# Design review: a minibinder for a Kribbella GrpB family protein

The starting design is a 76-residue minibinder that rests its third and fourth helices, and the loop between them, against a GrpB family protein from Kribbella.

Target sequence: MTTLAEYDPTWPARYEETVAELRPAFGDTVEEFEHIGSTAVPGLVAKPVIDIAAKADALSAIVACEPALASLGFLRSVDGPPDRRTYVKLTDDGVLTHNLHVFAAENWDRLNQRILRDYLRTNPDACRQYADLKRRLAARGLTGFDYTYAKTNLIQHLTNRARATRSLTPSPAWVKS

Starting binder: MRRREREAREAWRRGDLPPELRRLMARRAREVVPGVSEEEIDEAIAKFSAYLEYAPDADLVVLLAAFGAFVRRRFR

Folding the sequences together gives this model.
Amino acid sequence: MTTLAEYDPTWPARYEETVAELRPAFGDTVEEFEHIGSTAVPGLVAKPVIDIAAKADALSAIVACEPALASLGFLRSVDGPPDRRTYVKLTDDGVLTHNLHVFAAENWDRLNQRILRDYLRTNPDACRQYADLKRRLAARGLTGFDYTYAKTNLIQHLTNRARATRSLTPSPAWVKS
Amino acid sequence: MRRREREAREAWRRGDLPPELRRLMARRAREVVPGVSEEEIDEAIAKFSAYLEYAPDADLVVLLAAFGAFVRRRFR
């Protein structure tokens, strides 16, 4: 399906453009937005899917925003982890372009997605290790479960290291089963 | 009512778009892009069905709103 792409320097601008549309749809229910995931790390090879984290005071308050999100092309995904509400947007050819993850404010400061992103941005060896793994998996044609499983161990390891730099204990990194 | 909506989306995922659902989606498409052809509508519905892998239980009103946005992007 969607293949790995070399880092595209337009990805941050596409993130900002999307957030500008999202702010009115959320109004006061969301305090902050951040670019997360691989497309938020300059130089990192990634599938061109923009991951957005949103900080909400309460996840239940977001339900009322869902009609407005749908009008922007964001529909709630049922497969997301229970610590967030996840929405997806696709191209006009049905290809995933954005994941929007709304997290509760109480979890924001220790959010693994923010911690790992910052770590990869400032640790070139870790970033290279992750990029090399992705390229090897793509070159071998791994898909589905095998691809996700192979990435999970490295993602967990890097997350543990990133948390240790902040004196935080290990925490499970979410993986789609 | 909600059961019928769920069954309709399940059928659509399997490739069997119920005529009632197609009628609602086609109406939405014509509201958003006047002059869209039936062939263009069917193509848009087929491409939009990719959302069902992620959002199989979306409320019908929300689903139609997202479809409208999808069609507007596709034919702009």

Binder helix 3 lays Tyr51 and Tyr54 across target Val88 and Leu90. Helix 4 runs from the target helix bearing Ala70 and Ser71 to the acidic target loop containing Asp92 and Asp93.

All structures and binding effects here are computed, and would need confirming by experiment. Replacements are always in the binder, and each design is compared with the parent sequence, the best one so far.

## Design 1: p.Tyr54Glu

Binder Tyr54 packs against target Val88, Leu90 and Leu96, while its backbone hydrogen-bonds to target Ser77 and Val78. Glutamate here is predicted to diminish binding sharply. No reliable pose emerges, probably because a charged carboxylate is a poor cover for this hydrophobic patch.

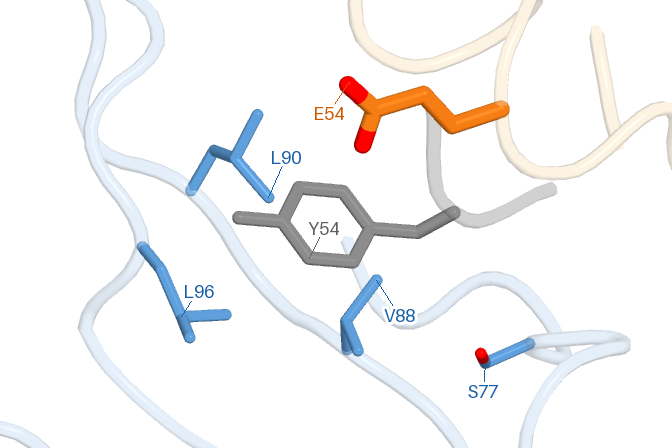
p.Tyr54Glu overlaid on the parent pose near target Val88, Leu90 and Leu96, with the old side chain gray, the new one orange and target residues blue. Only one of the repeated predictions is pictured each time, with dashes for its possible hydrogen bonds; only those that persist from model to model count as bonds in the text.

## Design 2: p.Ala69Gln and p.Phe70Tyr

In binder helix 4, Ala69 touches target Ser71, and Phe70 leans on target Thr91 and Asp92. Together the replacements are predicted to diminish binding greatly. The binder's placement becomes uncertain. Glutamine may crowd the target helix, but the two effects cannot be separated.

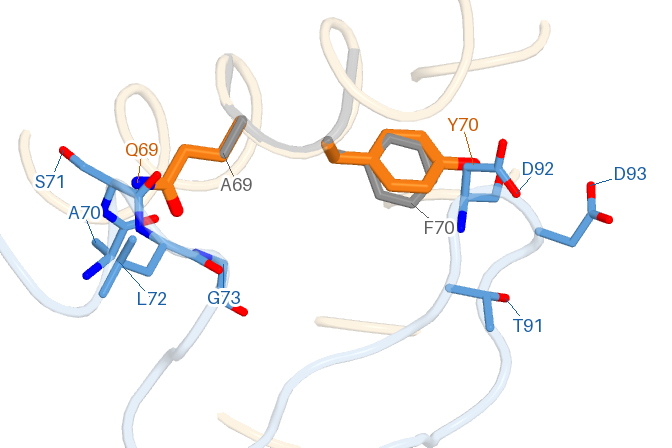
p.Ala69Gln and p.Phe70Tyr overlaid on the parent pose near target Ser71, Thr91 and Asp92.

## Design 3: p.Tyr54Ser and p.Phe70Met

These replacements remove the binder's rings from target Val88, Leu90 and Leu96 (Tyr54) and from target Thr91 and Asp92 (Phe70). Predicted binding diminishes steeply, with no dependable pose. Serine is likely too small to cover the hydrophobic patch, though methionine may contribute.

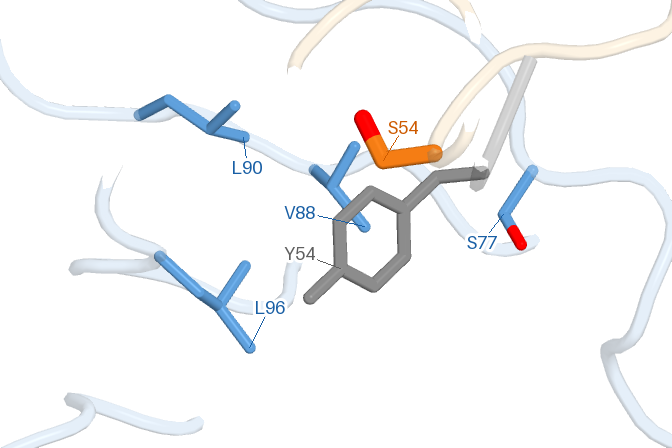
p.Tyr54Ser overlaid on the parent pose beside target Val88, Leu90 and Leu96.

## Design 4: p.Lys47Pro and p.Ala66Leu

Binder Lys47, in helix 3, lies against target Asp93, and binder Ala66 sits on target Ala70 and Leu75. The pair is predicted to diminish binding heavily. The complex is left unresolved; proline could disrupt the helix, and leucine could overfill a close contact.

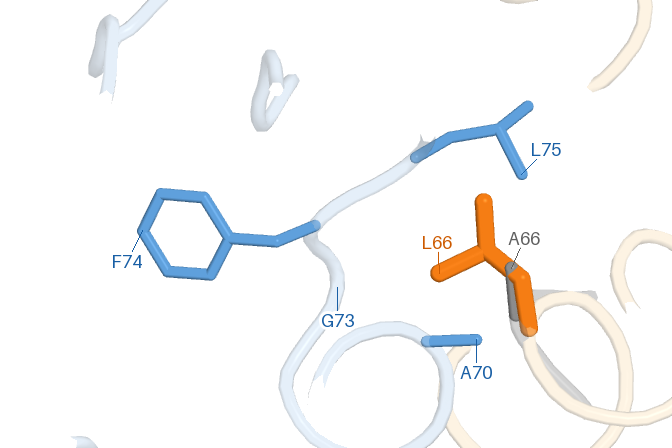
p.Ala66Leu beside target Ala70 and Leu75.

## Design 5: p.Tyr54Met and p.Ala65Val

Binder Tyr54 covers target Val88, Leu90 and Leu96, while binder Ala65 meets target Ala70. Binding is again predicted to diminish markedly, and no trustworthy arrangement appears. Methionine is hydrophobic but may lack the ring's broad surface; valine, a weak helix former, could also be responsible.

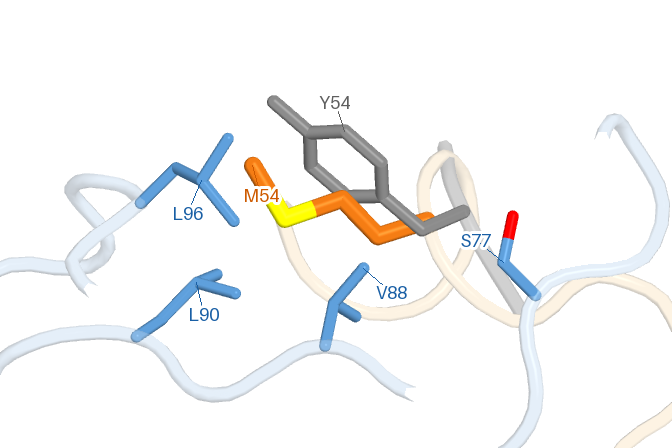
p.Tyr54Met overlaid on the parent pose near target Val88, Leu90 and Leu96.

## Design 6: p.Val62Leu and p.Phe70Arg

In binder helix 4, Val62 only grazes target Ala70 and Leu75, and Phe70 rests on target Thr91 and Asp92. This combination is predicted to boost binding greatly and becomes the parent sequence.

Leu62 reaches target Glu66, Pro67 and Ala70. Arg70 forms a salt bridge with target Asp92 and hydrogen-bonds to the backbone of Thr91 and Asp92. Binder Lys47 trades packing for a salt bridge with target Asp93, while the Tyr54 bond to target Val78 and the Ala55 contact with target Leu75 disappear. Longer hydrophobic reach and a positive charge facing the acidic loop are both plausible causes, and neither is tested alone.

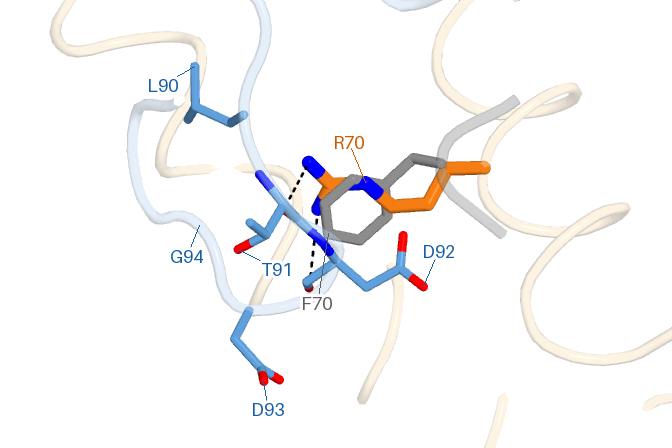
p.Phe70Arg beside target Thr91, Asp92 and Asp93.

## Design 7: p.Ala65Ile

Binder Ala65 now makes only glancing contact with target Ala70. Isoleucine is predicted to diminish binding substantially. Without a credible pose the cause is unclear, although the branched side chain may fit poorly in this parent sequence.

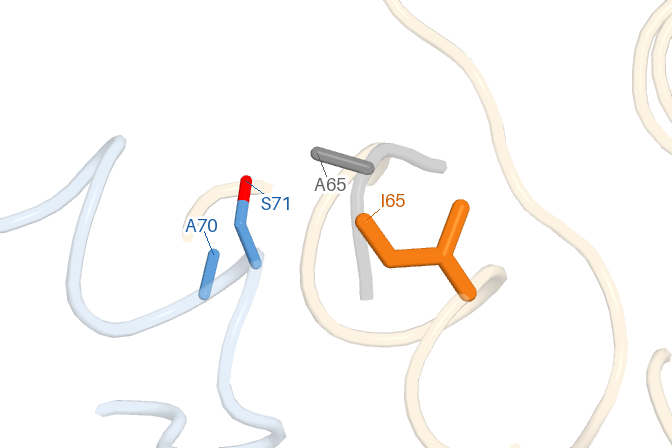
p.Ala65Ile overlaid on the parent pose near target Ala70 and Ser71.

## Design 8: p.Tyr51Phe and p.Ala66Glu

Binder Tyr51 hydrogen-bonds to the backbone of target Gly73 and Leu90 and packs against target Leu75, Val88, Lys89 and Leu90. Binder Ala66 touches target Ala70 and Leu75. The prediction is for severely diminished binding, with no settled pose. Losing the tyrosine hydroxyl or pressing a charge against nonpolar residues could each explain it.

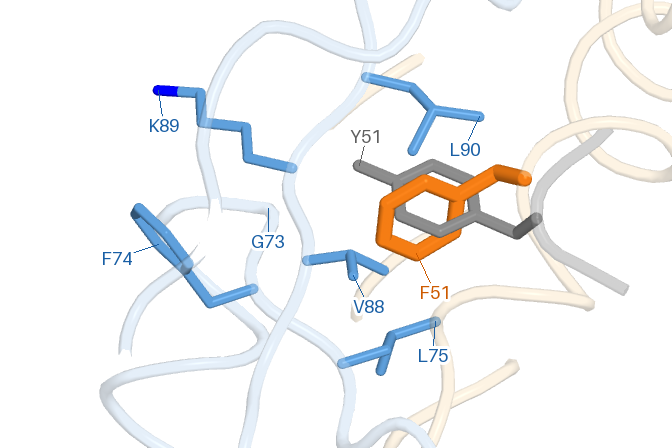
p.Tyr51Phe overlaid on the parent pose near target Gly73, Leu75 and Leu90.

## Design 9: p.Lys47Trp and p.Ala50Asp

Binder Lys47 pairs with target Asp93, and binder Ala50 nestles against target Gly94. These replacements are predicted to diminish binding considerably. The docking is uncertain, but removing a positive charge and adding a negative one beside an acidic loop is likely unfavorable.

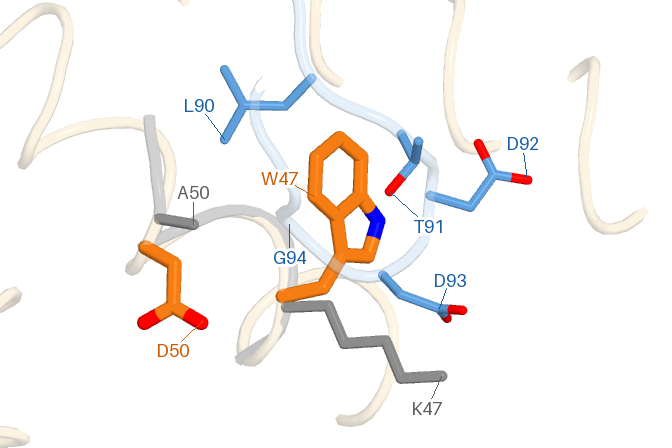
p.Lys47Trp and p.Ala50Asp near target Asp92, Asp93 and Gly94.

## Design 10: p.Val61Lys

Binder Val61, in helix 4, has no persistent contact with the target. Lysine is predicted to boost binding, and this design becomes the parent sequence. Lys61 also stays clear of the target, though binder Lys47 regains packing against target Asp93. The contacts offer little explanation; lysine may simply suit an exposed helical position better.

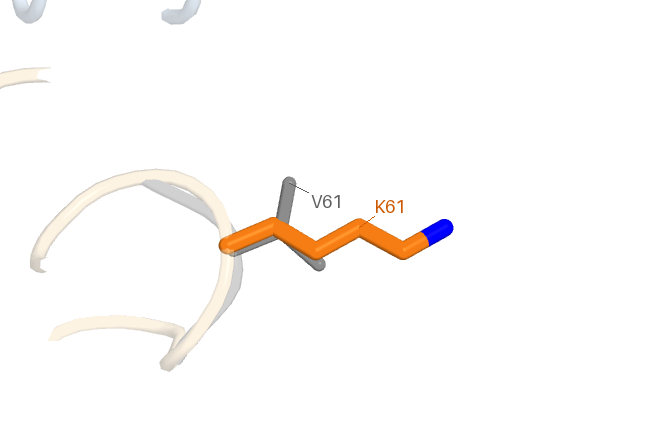
p.Val61Lys, with no target residue near enough to draw.

## Design 11: p.Ala50Pro

Binder Ala50 touches target Gly94 from within helix 3. With proline, predicted binding diminishes sharply. Pro50 keeps that contact, but binder Arg70 loses its hydrogen bond to the backbone of target Asp92. Proline lacks an amide hydrogen and may distort the helix carrying both interface tyrosines.

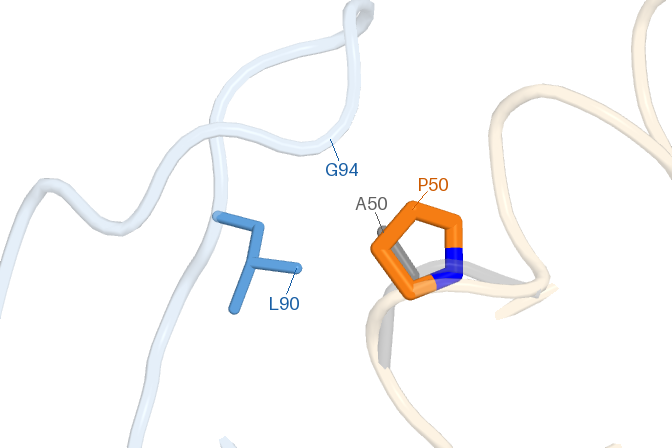
p.Ala50Pro beside target Leu90 and Gly94.

## Design 12: p.Ala58Val and p.Ala65Ile

Binder Ala58, in the loop, brushes target Leu75, and binder Ala65 brushes target Ala70 and Ser71. The two replacements are predicted to boost binding, and both enter the parent sequence.

Val58 packs against target Leu75, and Ile65 against target Pro67, Ala70 and Ser71. Binder Lys47 loses its packing on target Asp93, and binder Arg73 no longer sits near the like-charged target Lys89. Fuller hydrophobic contact probably helps. Since Ile65 alone fares badly in design 7, its fit seems to depend on Val58, Lys61 or both.

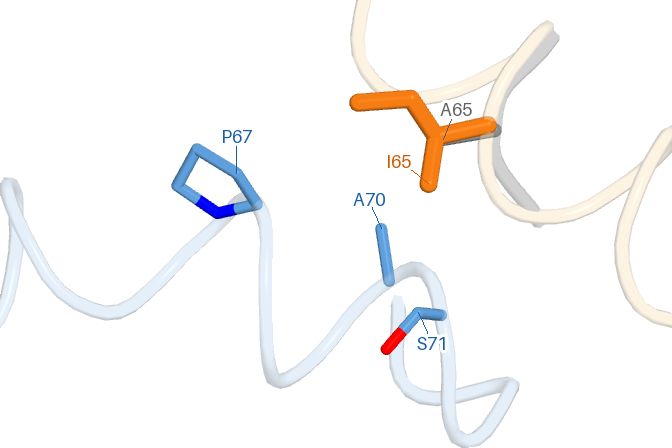
p.Ala65Ile beside target Pro67, Ala70 and Ser71.

## Design 13: p.Leu63Lys and p.Arg70Glu

Binder Leu63 skims target Leu75, while binder Arg70 holds target Asp92 by a salt bridge and bonds to the backbone of Thr91 and Asp92. The changes are predicted to diminish binding drastically. No convincing complex forms. Glutamate would be expected to repel Asp92, though Lys63 may also disturb the binder's packing.

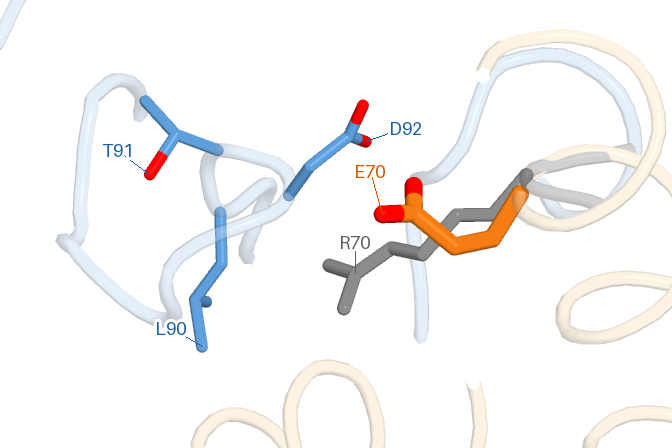
p.Arg70Glu overlaid on the parent pose near target Thr91 and Asp92.

## Design 14: p.Ala50Pro and p.Asp57Tyr

Binder Ala50 contacts target Gly94, and binder Asp57, in the loop, contacts target Val78. Greatly diminished binding is predicted, and the pose is unreliable. Proline alone is costly in design 11, so little can be inferred about Tyr57.

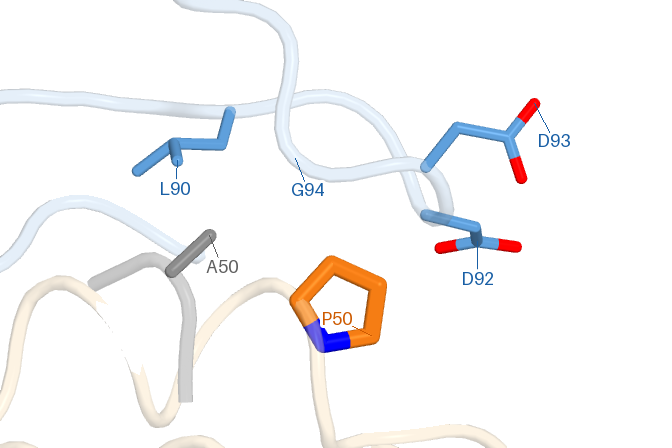
p.Ala50Pro near target Leu90, Asp93 and Gly94.

## Design 15: p.Arg74Asn

Binder Arg74, late in helix 4, by now scarcely reaches target Asp92. Asparagine is predicted to leave binding essentially unchanged, so the parent sequence stays. Asn74 hydrogen-bonds to Asp92, but an exposed bond competing with water may add little.

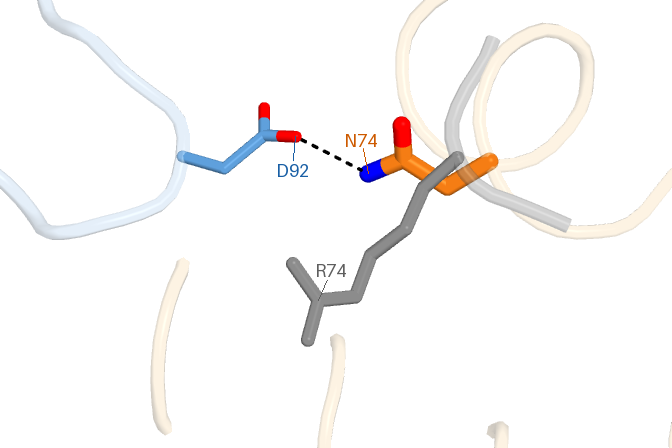
p.Arg74Asn beside target Asp92.

## Design 16: p.Tyr54Arg

Binder Tyr54 covers target Val88, Leu90 and Leu96, and its backbone bonds to target Ser77 and Val78. Arginine is predicted to diminish binding. Of those contacts, only Leu96 remains, although binder Arg70 gains a hydrogen bond to the backbone of target Leu90. Arginine's aliphatic stem apparently replaces only part of the ring's packing.

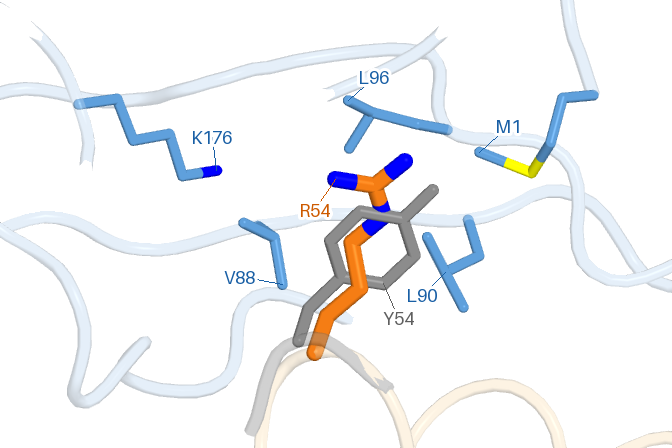
p.Tyr54Arg near target Val88, Leu90 and Leu96.

## Design 17: p.Pro56Lys

Binder Pro56 sits in the loop against target Val78. Lysine is predicted to diminish binding strongly. It keeps that contact and even adds a salt bridge with target Asp79, so the contacts do not explain the loss. Proline's rigidity may hold the loop in shape.

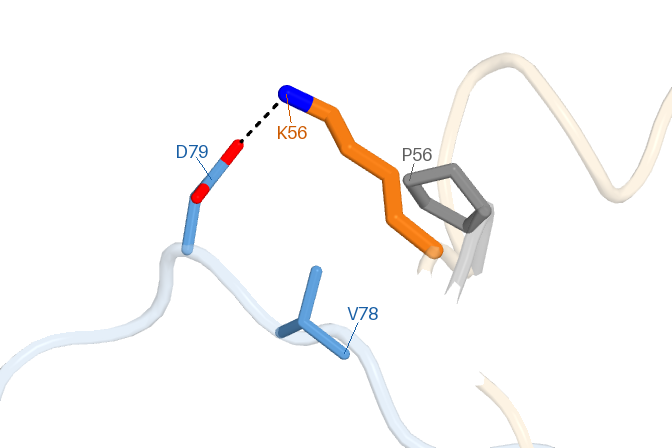
p.Pro56Lys beside target Val78 and Asp79.

## Design 18: p.Asp57His and p.Leu62Gly

Binder Asp57 touches target Val78, and binder Leu62 packs against target Glu66, Pro67 and Ala70. Predicted binding diminishes by a wide margin. His57 still meets Val78, but Gly62 only skirts target Ala70 and Leu75. Binder Pro56 leaves target Val78, and binder Phe48 picks up target Leu75. Glycine probably costs both packing and helix stability, though histidine may share the blame.

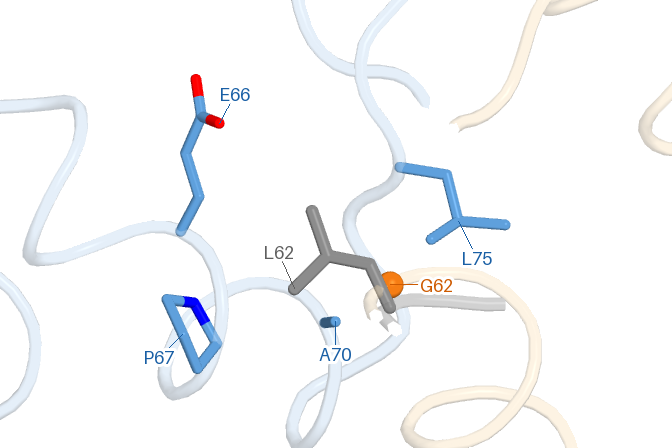
p.Leu62Gly near target Glu66, Pro67, Ala70 and Leu75.

## The resulting binder

Design 12 is the best overall, carrying p.Ala58Val, p.Val61Lys, p.Val62Leu, p.Ala65Ile and p.Phe70Arg. Its interface is modelled with confidence, and it is predicted to bind far better than the starting design.

Final binder: MRRREREAREAWRRGDLPPELRRLMARRAREVVPGVSEEEIDEAIAKFSAYLEYAPDVDLKLLLIAFGARVRRRFR

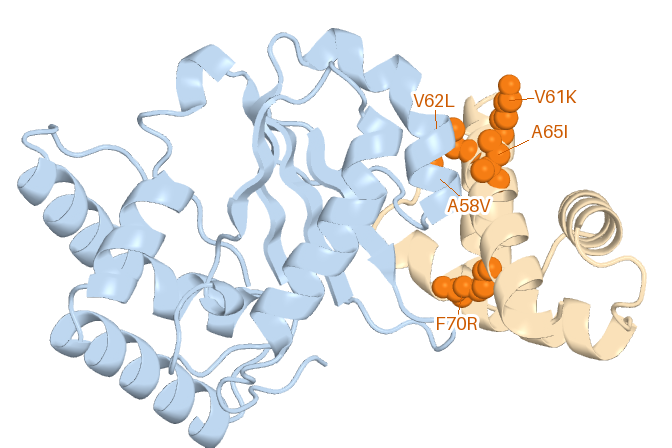
The final complex, with the target pale blue, the binder pale orange and side chains that differ from the start as orange spheres.

## What this target wants

The predictions favor an aromatic center on binder helix 3: Tyr54 over target Val88, Leu90 and Leu96, and Tyr51 combining packing with hydrogen bonds to the target backbone. No replacement tried at 54 matches tyrosine, while the evidence at 51 comes only from a paired change.

They also favor aliphatic side chains at binder positions 58, 62 and 65, against target Leu75 and the helix bearing Pro67 and Ala70, with Ile65 dependent on its context. Positive charge suits the acidic target loop: binder Lys47 pairs with Asp93, and Arg70 and Arg73 with Asp92. Lysine is preferred to valine at binder position 61, and position 74 tolerates asparagine.

The predictions argue for keeping binder Pro56 and against proline in helix 3. More tentatively, since these were paired replacements, they discourage acidic residues facing the acidic loop, glycine at binder position 62, and anything larger than alanine at 66 and 69.